The target is the serine/threonine-protein kinase pim-2-like from Cobitinae.

Target sequence: MLVLEYQRDWKDLYSYIDKKGMKEDKARHLMLQLVRAVQHCLKHEVLHNDIHSQNIMVDESGLHLKLTNFTMGRLVKSTGYTSKPREGAKCCIPPEALTRLQYLAMPATVWALGVVFYEMVHGFPPLQRLGVVRITGRNLTMSK

Starting minibinder sequence: SAHFEVFMAEIDLFVEAVKDEKGELGRETRLDGALGLRRNYNLFKEFFNEDERKEILRRIDEIQ

The predicted pose of the binder on its target:
């Protein structure tokens, strides 16, 4: 067995993504690894809380992915854990939660995965802060 | 399609993660999760065929 596989060159996903996005099969391959990484964290009661393309690393081959930067991470026993809004992670917060003092951790996690997947496919994130929130902004007065 | 497989994996992740959440917090978590999944679905729905769309929406409706 060659030990050289442990010495991969890594790049953050944000910098790795081509402006035209990546091909469907590569995006699926990487996204399934990301989902499995999140499942692994949750199995060990770890909530990352800051999933976005700058905290995801892809190796030089584009075949291997790892989740990094657990600075905002929490050890929790419940995935319904409420967390406070974070300044550095606002792009990961679902639009319906932006007006709240707290947000539910697992719905936010699923939303963030969707944002990353969109970015992989299109080459840019959705305009959720302004465009998506404005499109659904009529629901902000009804959200809790 | 590849988009469908990823989206189903995201649904499976959510469902497994919240399956043991009970009470009002559990219901609120499922409601917010279903809304978030439906929003993600709308971001990708043009990549899904009619049968895939029906299955995704059925899975999301089951969460609530």
């Amino acid at each position: 067995m060659l030990v050289l596989e442990y010495q991969r060159d890594w790049k953050d996903l944000y910098s790795y993504i081509d402006k035209k996005g990546m091909k469907e099969d590569k995006a699926r391959h990487l996204m399934l690894q990301l989902v499995r990484a999140v499942q692994h964290c949750l199995k060990h009661e770890v909530l990352h809380n800051d999933i976005h393309s700058q905290n995801i690393m892809v190796d030089e081959s584009g075949l291997h992915l790892k989740l990094t930067n657990f600075t905002m991470g929490r050890l929790v026993k419940s995935t319904g854990y409420t967390s406070k809004p974070r300044e550095g992670a606002k792009c990961c917060i679902p639009p319906e939660a932006l007006t709240r003092l707290q947000y539910l951790a697992m719905p936010a996690t699923v939303w963030a995965l969707g944002v990353v997947f969109y970015e992989m496919v299109h080459g840019f994130p959705p305009l959720q802060r302004l465009g998506v929130v404005r499109i659904t902004g009529r629901n902000l007065t009804m959200s809790k | 399609s590849a988009h469908f497989e990823v989206f189903m994996a995201e649904i499976d992740l959510f469902v497994e993660a919240v399956k043991d959440e009970k009470g009002e917090l559990g219901r609120e978590t499922r409601l917010d999760g279903a809304l978030g999944l439906r929003r993600n679905y709308n971001l990708f729905k043009e990549f899904f065929n009619e049968d895939e769309r029906k299955e995704i929406l059925r899975r999301i409706d089951e969460i609530q």

All structures, and all verdicts on whether a swap strengthens, weakens or maintains binding, are computed rather than measured.

## Design 1: A9Y

The starting binder is the first template, the design on which swaps are made. Its A9, in helix 1, only grazes target L32 and V35. A9Y gives a large predicted loss. Tyrosine rests against both residues, so the added contact does not help, perhaps because the ring is too bulky to sit comfortably against this target helix.

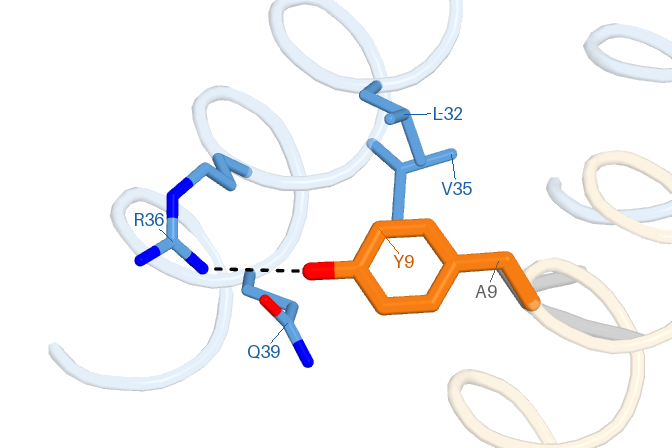
A9Y near target L32, V35, R36 and Q39, with the old side chain gray, the new one orange and target residues blue. Only one of the repeated predictions is pictured each time, with dashes for its possible hydrogen bonds; some don't hold up in repeat predictions, and the text doesn't count them.

## Design 2: R39I

Binder R39, in helix 2, lies against target P95 and W111 and forms a salt bridge with E96. R39I comes out ahead in the prediction and becomes the template. Isoleucine gives up the salt bridge but keeps P95 and W111, and binder L35 now also meets P95. A compact hydrophobic side chain probably suits these rings better than a long, charged one.

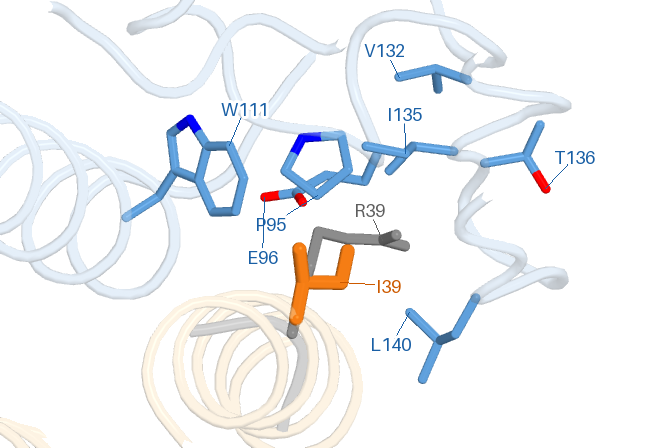
R39I with target P95, E96, W111 and L140.

## Design 3: A9E

A9E puts a charge where alanine lightly brushes target L32 and V35. The design underperforms in silico. Glutamate contacts L32, while binder L35 and I39 lose touch with target P95. Together with the tyrosine result, this suggests that position 9 prefers a small side chain.

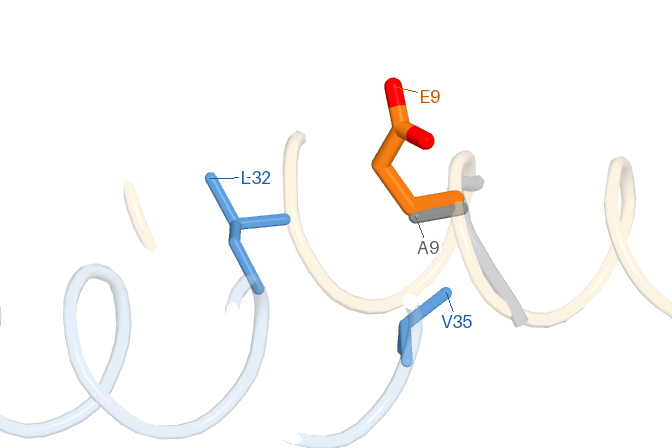
A9E beside target L32 and V35.

## Design 4: F44L

Binder F44, in helix 2, sits against target F117, Y118 and V121. The predicted effect of F44L is positive, and the swap is carried forward. Leucine retains F117 and Y118 without reaching V121, and binder L25 picks up target T79. The smaller side chain may let the helix settle more easily against the aromatic pair.

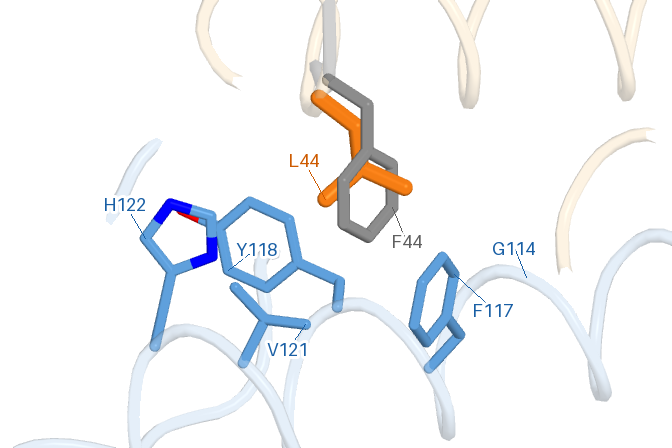
F44L facing target F117, Y118 and V121.

## Design 5: E10L

Binder E10, in helix 1, contacts target L113. E10L leaves predicted binding essentially unchanged and is not kept. Leucine touches the same residue, and binder N40 gains a hydrogen bond to the backbone of target W111. Either side chain can apparently supply the aliphatic surface that L113 needs.

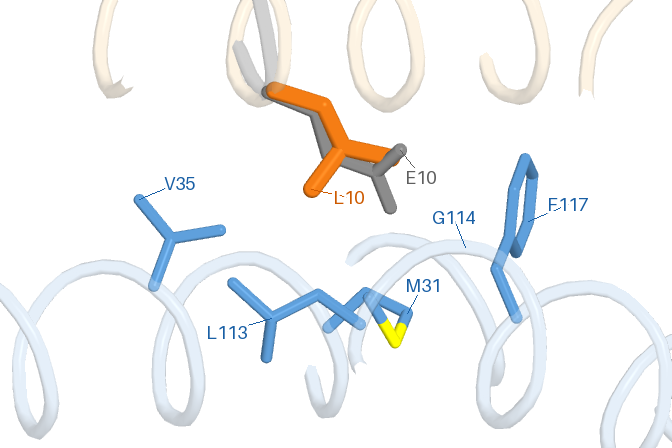
E10L near target M31, V35, L113 and F117.

## Design 6: V6E

Binder V6, in helix 1, nestles among target R28, M31 and F117. V6E is expected to be a much weaker binder. The variant cannot be placed reliably on the target, so its contacts are unknown. Burying a carboxylate beside methionine and phenylalanine probably costs more than the nearby arginine can repay.

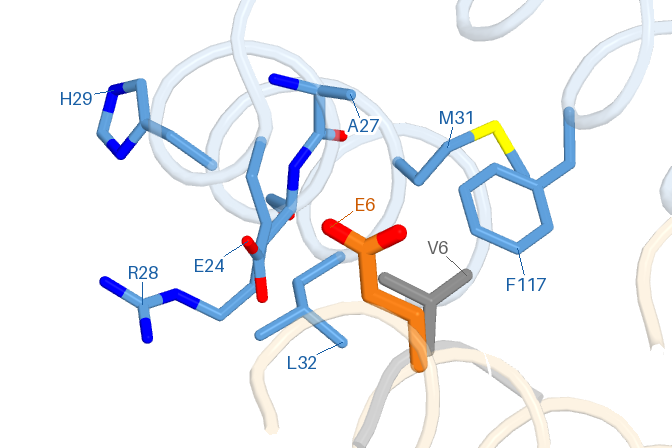
V6E laid onto the template's pose, near target R28, M31 and F117.

## Design 7: I39R

Binder I39 now contacts target P95, W111 and L140, and I39R restores the starting residue. The reversal comes out behind in the prediction. Arginine holds only W111 and does not recover its salt bridge with target E96. This supports the inference that the patch favors nonpolar packing.

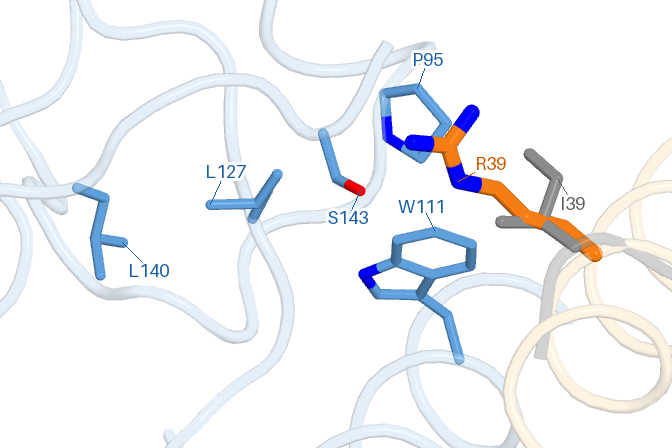
I39R with target P95, W111 and L140.

## Design 8: H3Y/V6F/R38W

In helix 1, binder H3 touches target E24, F117 and V121, and V6 touches R28, M31 and F117. Binder R38, in helix 2, has no consistent partner. H3Y/V6F/R38W underperforms badly in silico. Y3 loses target F117 and F6 loses R28, although W38 reaches L140 and M142. Crowding by the neighboring rings at positions 3 and 6 is plausible, but no single swap can be blamed.

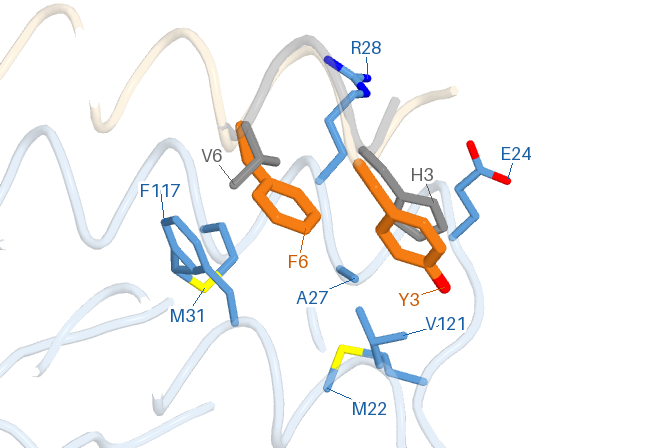
V6F and H3Y near target E24, R28, M31, F117 and V121.

## Design 9: L43Y

Binder L43, in helix 2, leans on target Y118 and P126. L43Y comes out level in the prediction, so the template stands. Tyrosine keeps both partners and adds target W111. The site seems to have room for a ring without rewarding it.

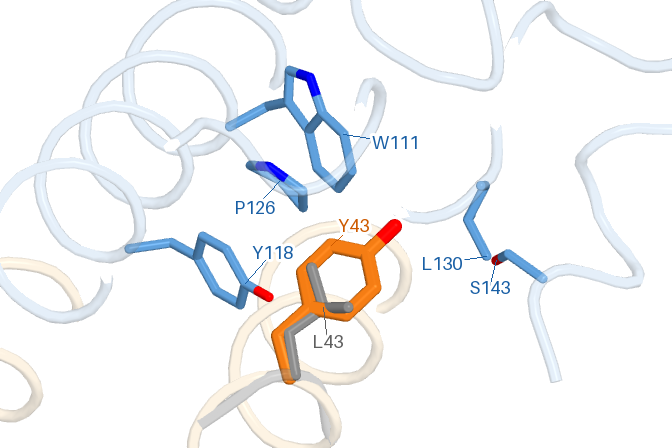
L43Y beside target W111, Y118 and P126.

## Design 10: H3F

H3F replaces the histidine that touches target E24, F117 and V121. The result is a predicted loss. Phenylalanine meets the same residues, so the contacts do not explain the difference. One possibility is that a ring with no polar group is a poorer neighbor for the E24 carboxylate.

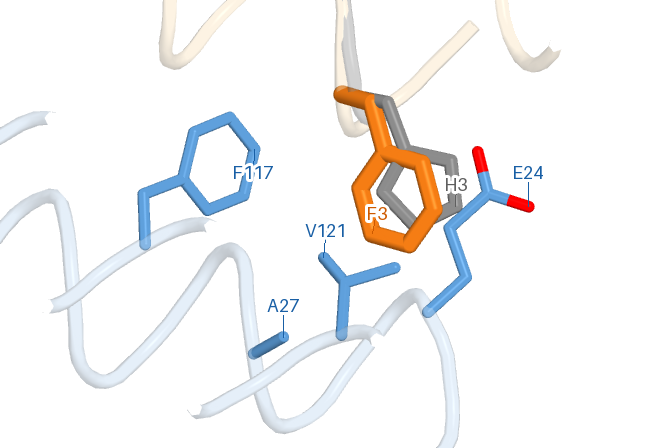
H3F with target E24, F117 and V121.

## Design 11: H3N/E10L/A17G

These swaps all fall in helix 1, where H3 contacts target E24, F117 and V121, E10 contacts L113, and A17 contacts M106. H3N/E10L/A17G outperforms the template in silico and replaces it.

N3 hydrogen-bonds to target E24, including through a backbone group, and stays against F117. L10 keeps L113, while G17 has little contact with M106. Elsewhere, binder L13 trades target V38 for V110, binder L43 reaches target R129, and binder N40 bonds to the W111 backbone. E10L was neutral alone, which makes the new bonds at position 3 an attractive explanation, but neither H3N nor A17G is isolated.

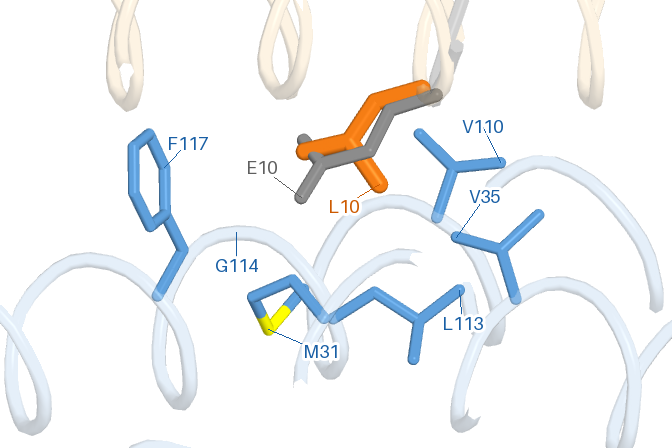
E10L among target M31, V35, V110, L113 and F117.

## Design 12: E21Q

Binder E21, in the loop between helices 1 and 2, has no lasting contact in the template. The predicted effect of E21Q is neutral, and the swap is dropped. Glutamine only skims target S78, so the charge here probably matters little.

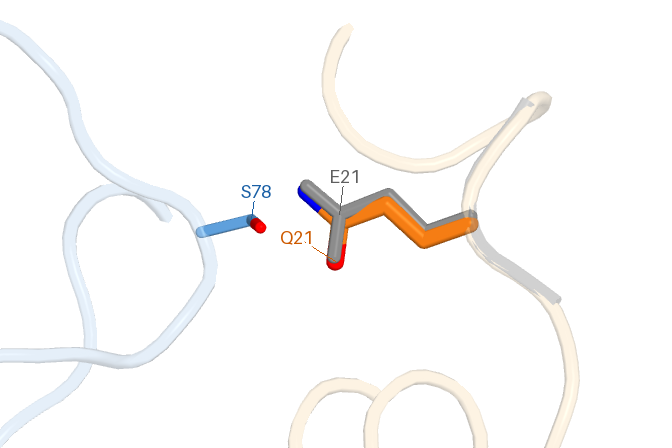
E21Q near target S78.

## Design 13: N3Y/I39R/F47K

Binder N3 bonds to target E24 and touches F117, I39 covers P95, W111 and L140, and F47, in helix 2, meets V121 and H122. N3Y/I39R/F47K performs about as well in silico as the template, which is retained. Y3 lies against target E24, F117 and V121, R39 exchanges L140 for Q128, and K47 keeps only V121. Arginine alone was unfavorable in design 7, so its different placement here or the other swaps may compensate.

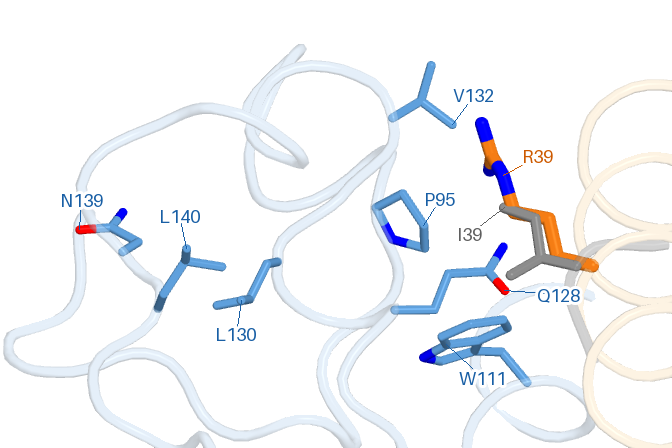
I39R with target P95, W111, Q128 and L140.

## Design 14: N3K

N3K replaces the asparagine that hydrogen-bonds to target E24 and touches F117. The predicted effect is strongly negative. Lysine forms a salt bridge with E24 and contacts F117 and V121, but the asparagine's hydrogen bonds disappear, as do the binder's L13 contact with V110, N40 bond to W111 and L43 contact with R129. Design 13 lost these too without penalty, so the cause may instead be a charge at the edge of a hydrophobic patch.

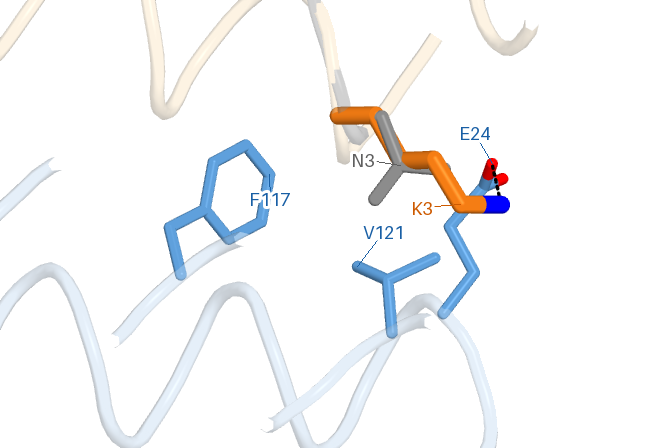
N3K beside target E24, F117 and V121.

## Design 15: R38K

Binder R38 touches target T141 in the current template. R38K brings neither a predicted gain nor a loss and is not adopted. Lysine finds no regular partner, suggesting that the T141 contact is dispensable.

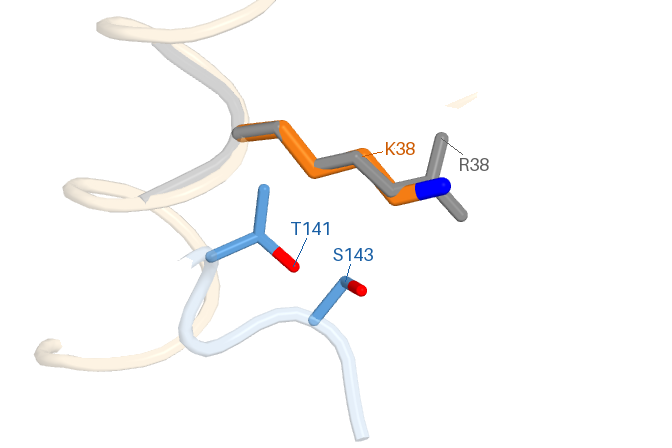
R38K near target T141 and S143.

## Design 16: A2H/N3Y/F47M

Binder A2, at the start of helix 1, contacts target E24 and R28, while N3 engages E24 and F117, and F47 meets V121 and H122. A2H/N3Y/F47M is expected to bind about as well as the template, which stays. H2 adds target D25 and a backbone hydrogen bond with E24. Y3 rests on E24, F117 and V121, and M47 holds only V121. The new contacts may offset the lost ones, but their effects cannot be separated.

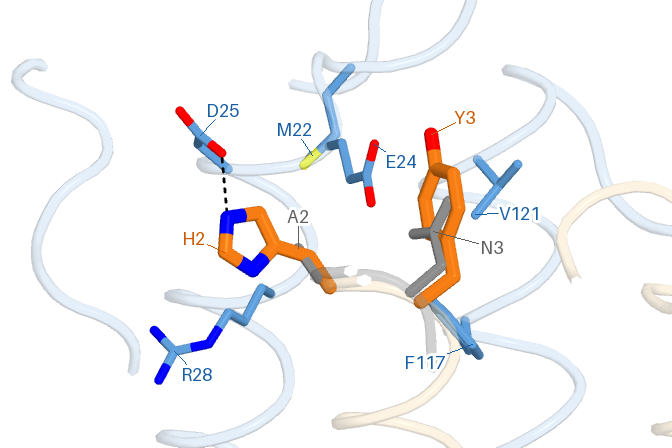
N3Y and A2H with target E24, D25, R28, F117 and V121.

## Design 17: V6T

V6T introduces a hydroxyl where valine meets target R28, M31 and F117. Predicted binding holds steady, and valine is kept. Threonine retains M31 and F117 but loses R28. Nearby, binder F7 reaches F117, and binder A2 gains a hydrogen bond with target E24 as N3 loses one. Threonine is probably tolerated because it is uncharged and shares valine's small, branched shape.

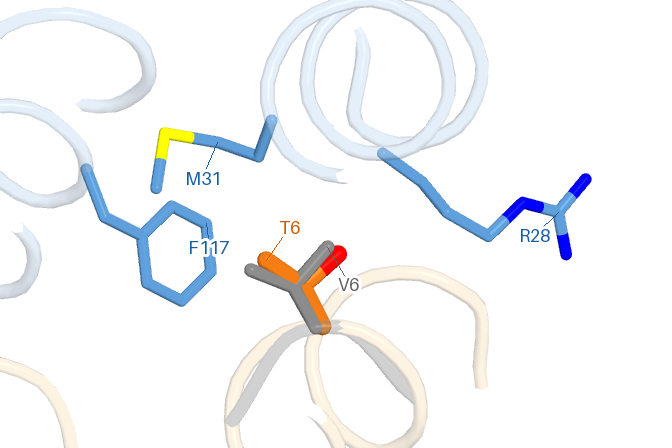
V6T among target R28, M31 and F117.

## Design 18: S1E/L13K/G17A

Binder S1, at the N-terminus, and G17 make only glancing contact with target E24 and M106, respectively. Binder L13, in helix 1, sits among target V35, Q39, M106 and V110. S1E/L13K/G17A comes out far behind in the prediction. No dependable bound arrangement emerges. Alanine at position 17 was present in earlier templates and position 1 is peripheral, so a lysine in the largely hydrophobic site of L13 is the likeliest cause, though it is not tested alone.

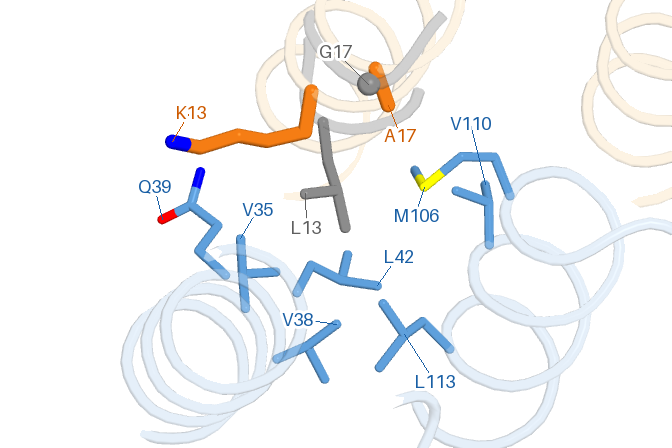
L13K and G17A laid onto the template's pose, near target V35, Q39, M106 and V110.

## Design 19: R38F

R38F puts an aromatic ring in place of the arginine that touches target T141. The design ties with the template in silico and is not carried forward. Phenylalanine makes no persistent contact, and binder L43 loses target R129. As with lysine, position 38 appears to contribute little.

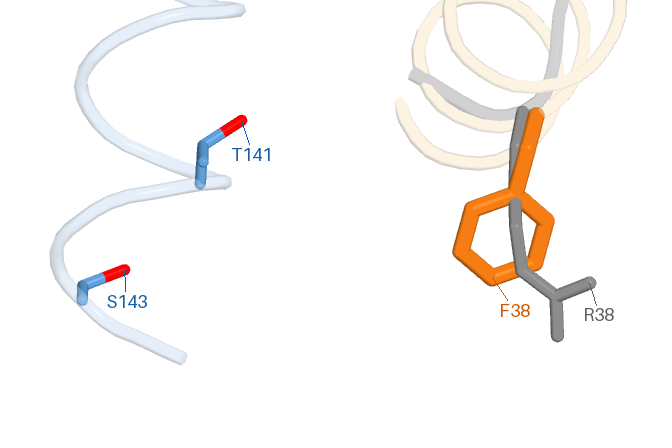
R38F near target T141 and S143.

## The final design and what the predictions favor

The best design overall is design 11, which carries H3N/E10L/A17G/R39I/F44L relative to the start. It is expected to be a much stronger binder than the starting design, and its interface is modelled with confidence.

Final sequence: SANFEVFMALIDLFVEGVKDEKGELGRETRLDGALGLRINYNLLKEFFNEDERKEILRRIDEIQ

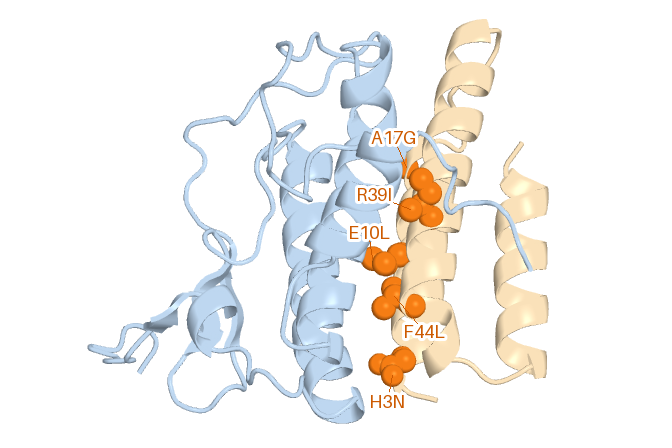
The final complex, with the target pale blue, the binder pale orange and the side chains that differ from the start as orange spheres.

The predictions favor a mostly hydrophobic face of modestly sized side chains, spread over two helices. On helix 1, they favor a small, uncharged, branched residue at position 6 against target M31 and F117, and alanine over tyrosine or glutamate at position 9. Leucine appears to suit position 13, against target V35 and V110. Position 3 seems to prefer a neutral side chain able to hydrogen-bond beside target E24. Asparagine is in the best design and tyrosine is tolerated in some combinations, whereas phenylalanine and especially lysine are disfavored.

On helix 2, the predictions favor isoleucine over arginine at position 39, against target P95, W111 and L140, and leucine over phenylalanine at position 44, against target F117 and Y118. Binder positions 10, 21, 38 and 43 tolerate the single swaps tried.

Other modelled contacts are untested by any swap. Binder F14 covers target M106, P107 and V110, binder N40 bonds to the backbone of target W111, and binder E5 and D32 form salt bridges with target R28 and R100, respectively.

The main things to avoid are charge at positions 3, 6 and probably 13, and bulk at position 9 and possibly 6. An extra contact or salt bridge does not by itself bring a predicted gain against this target.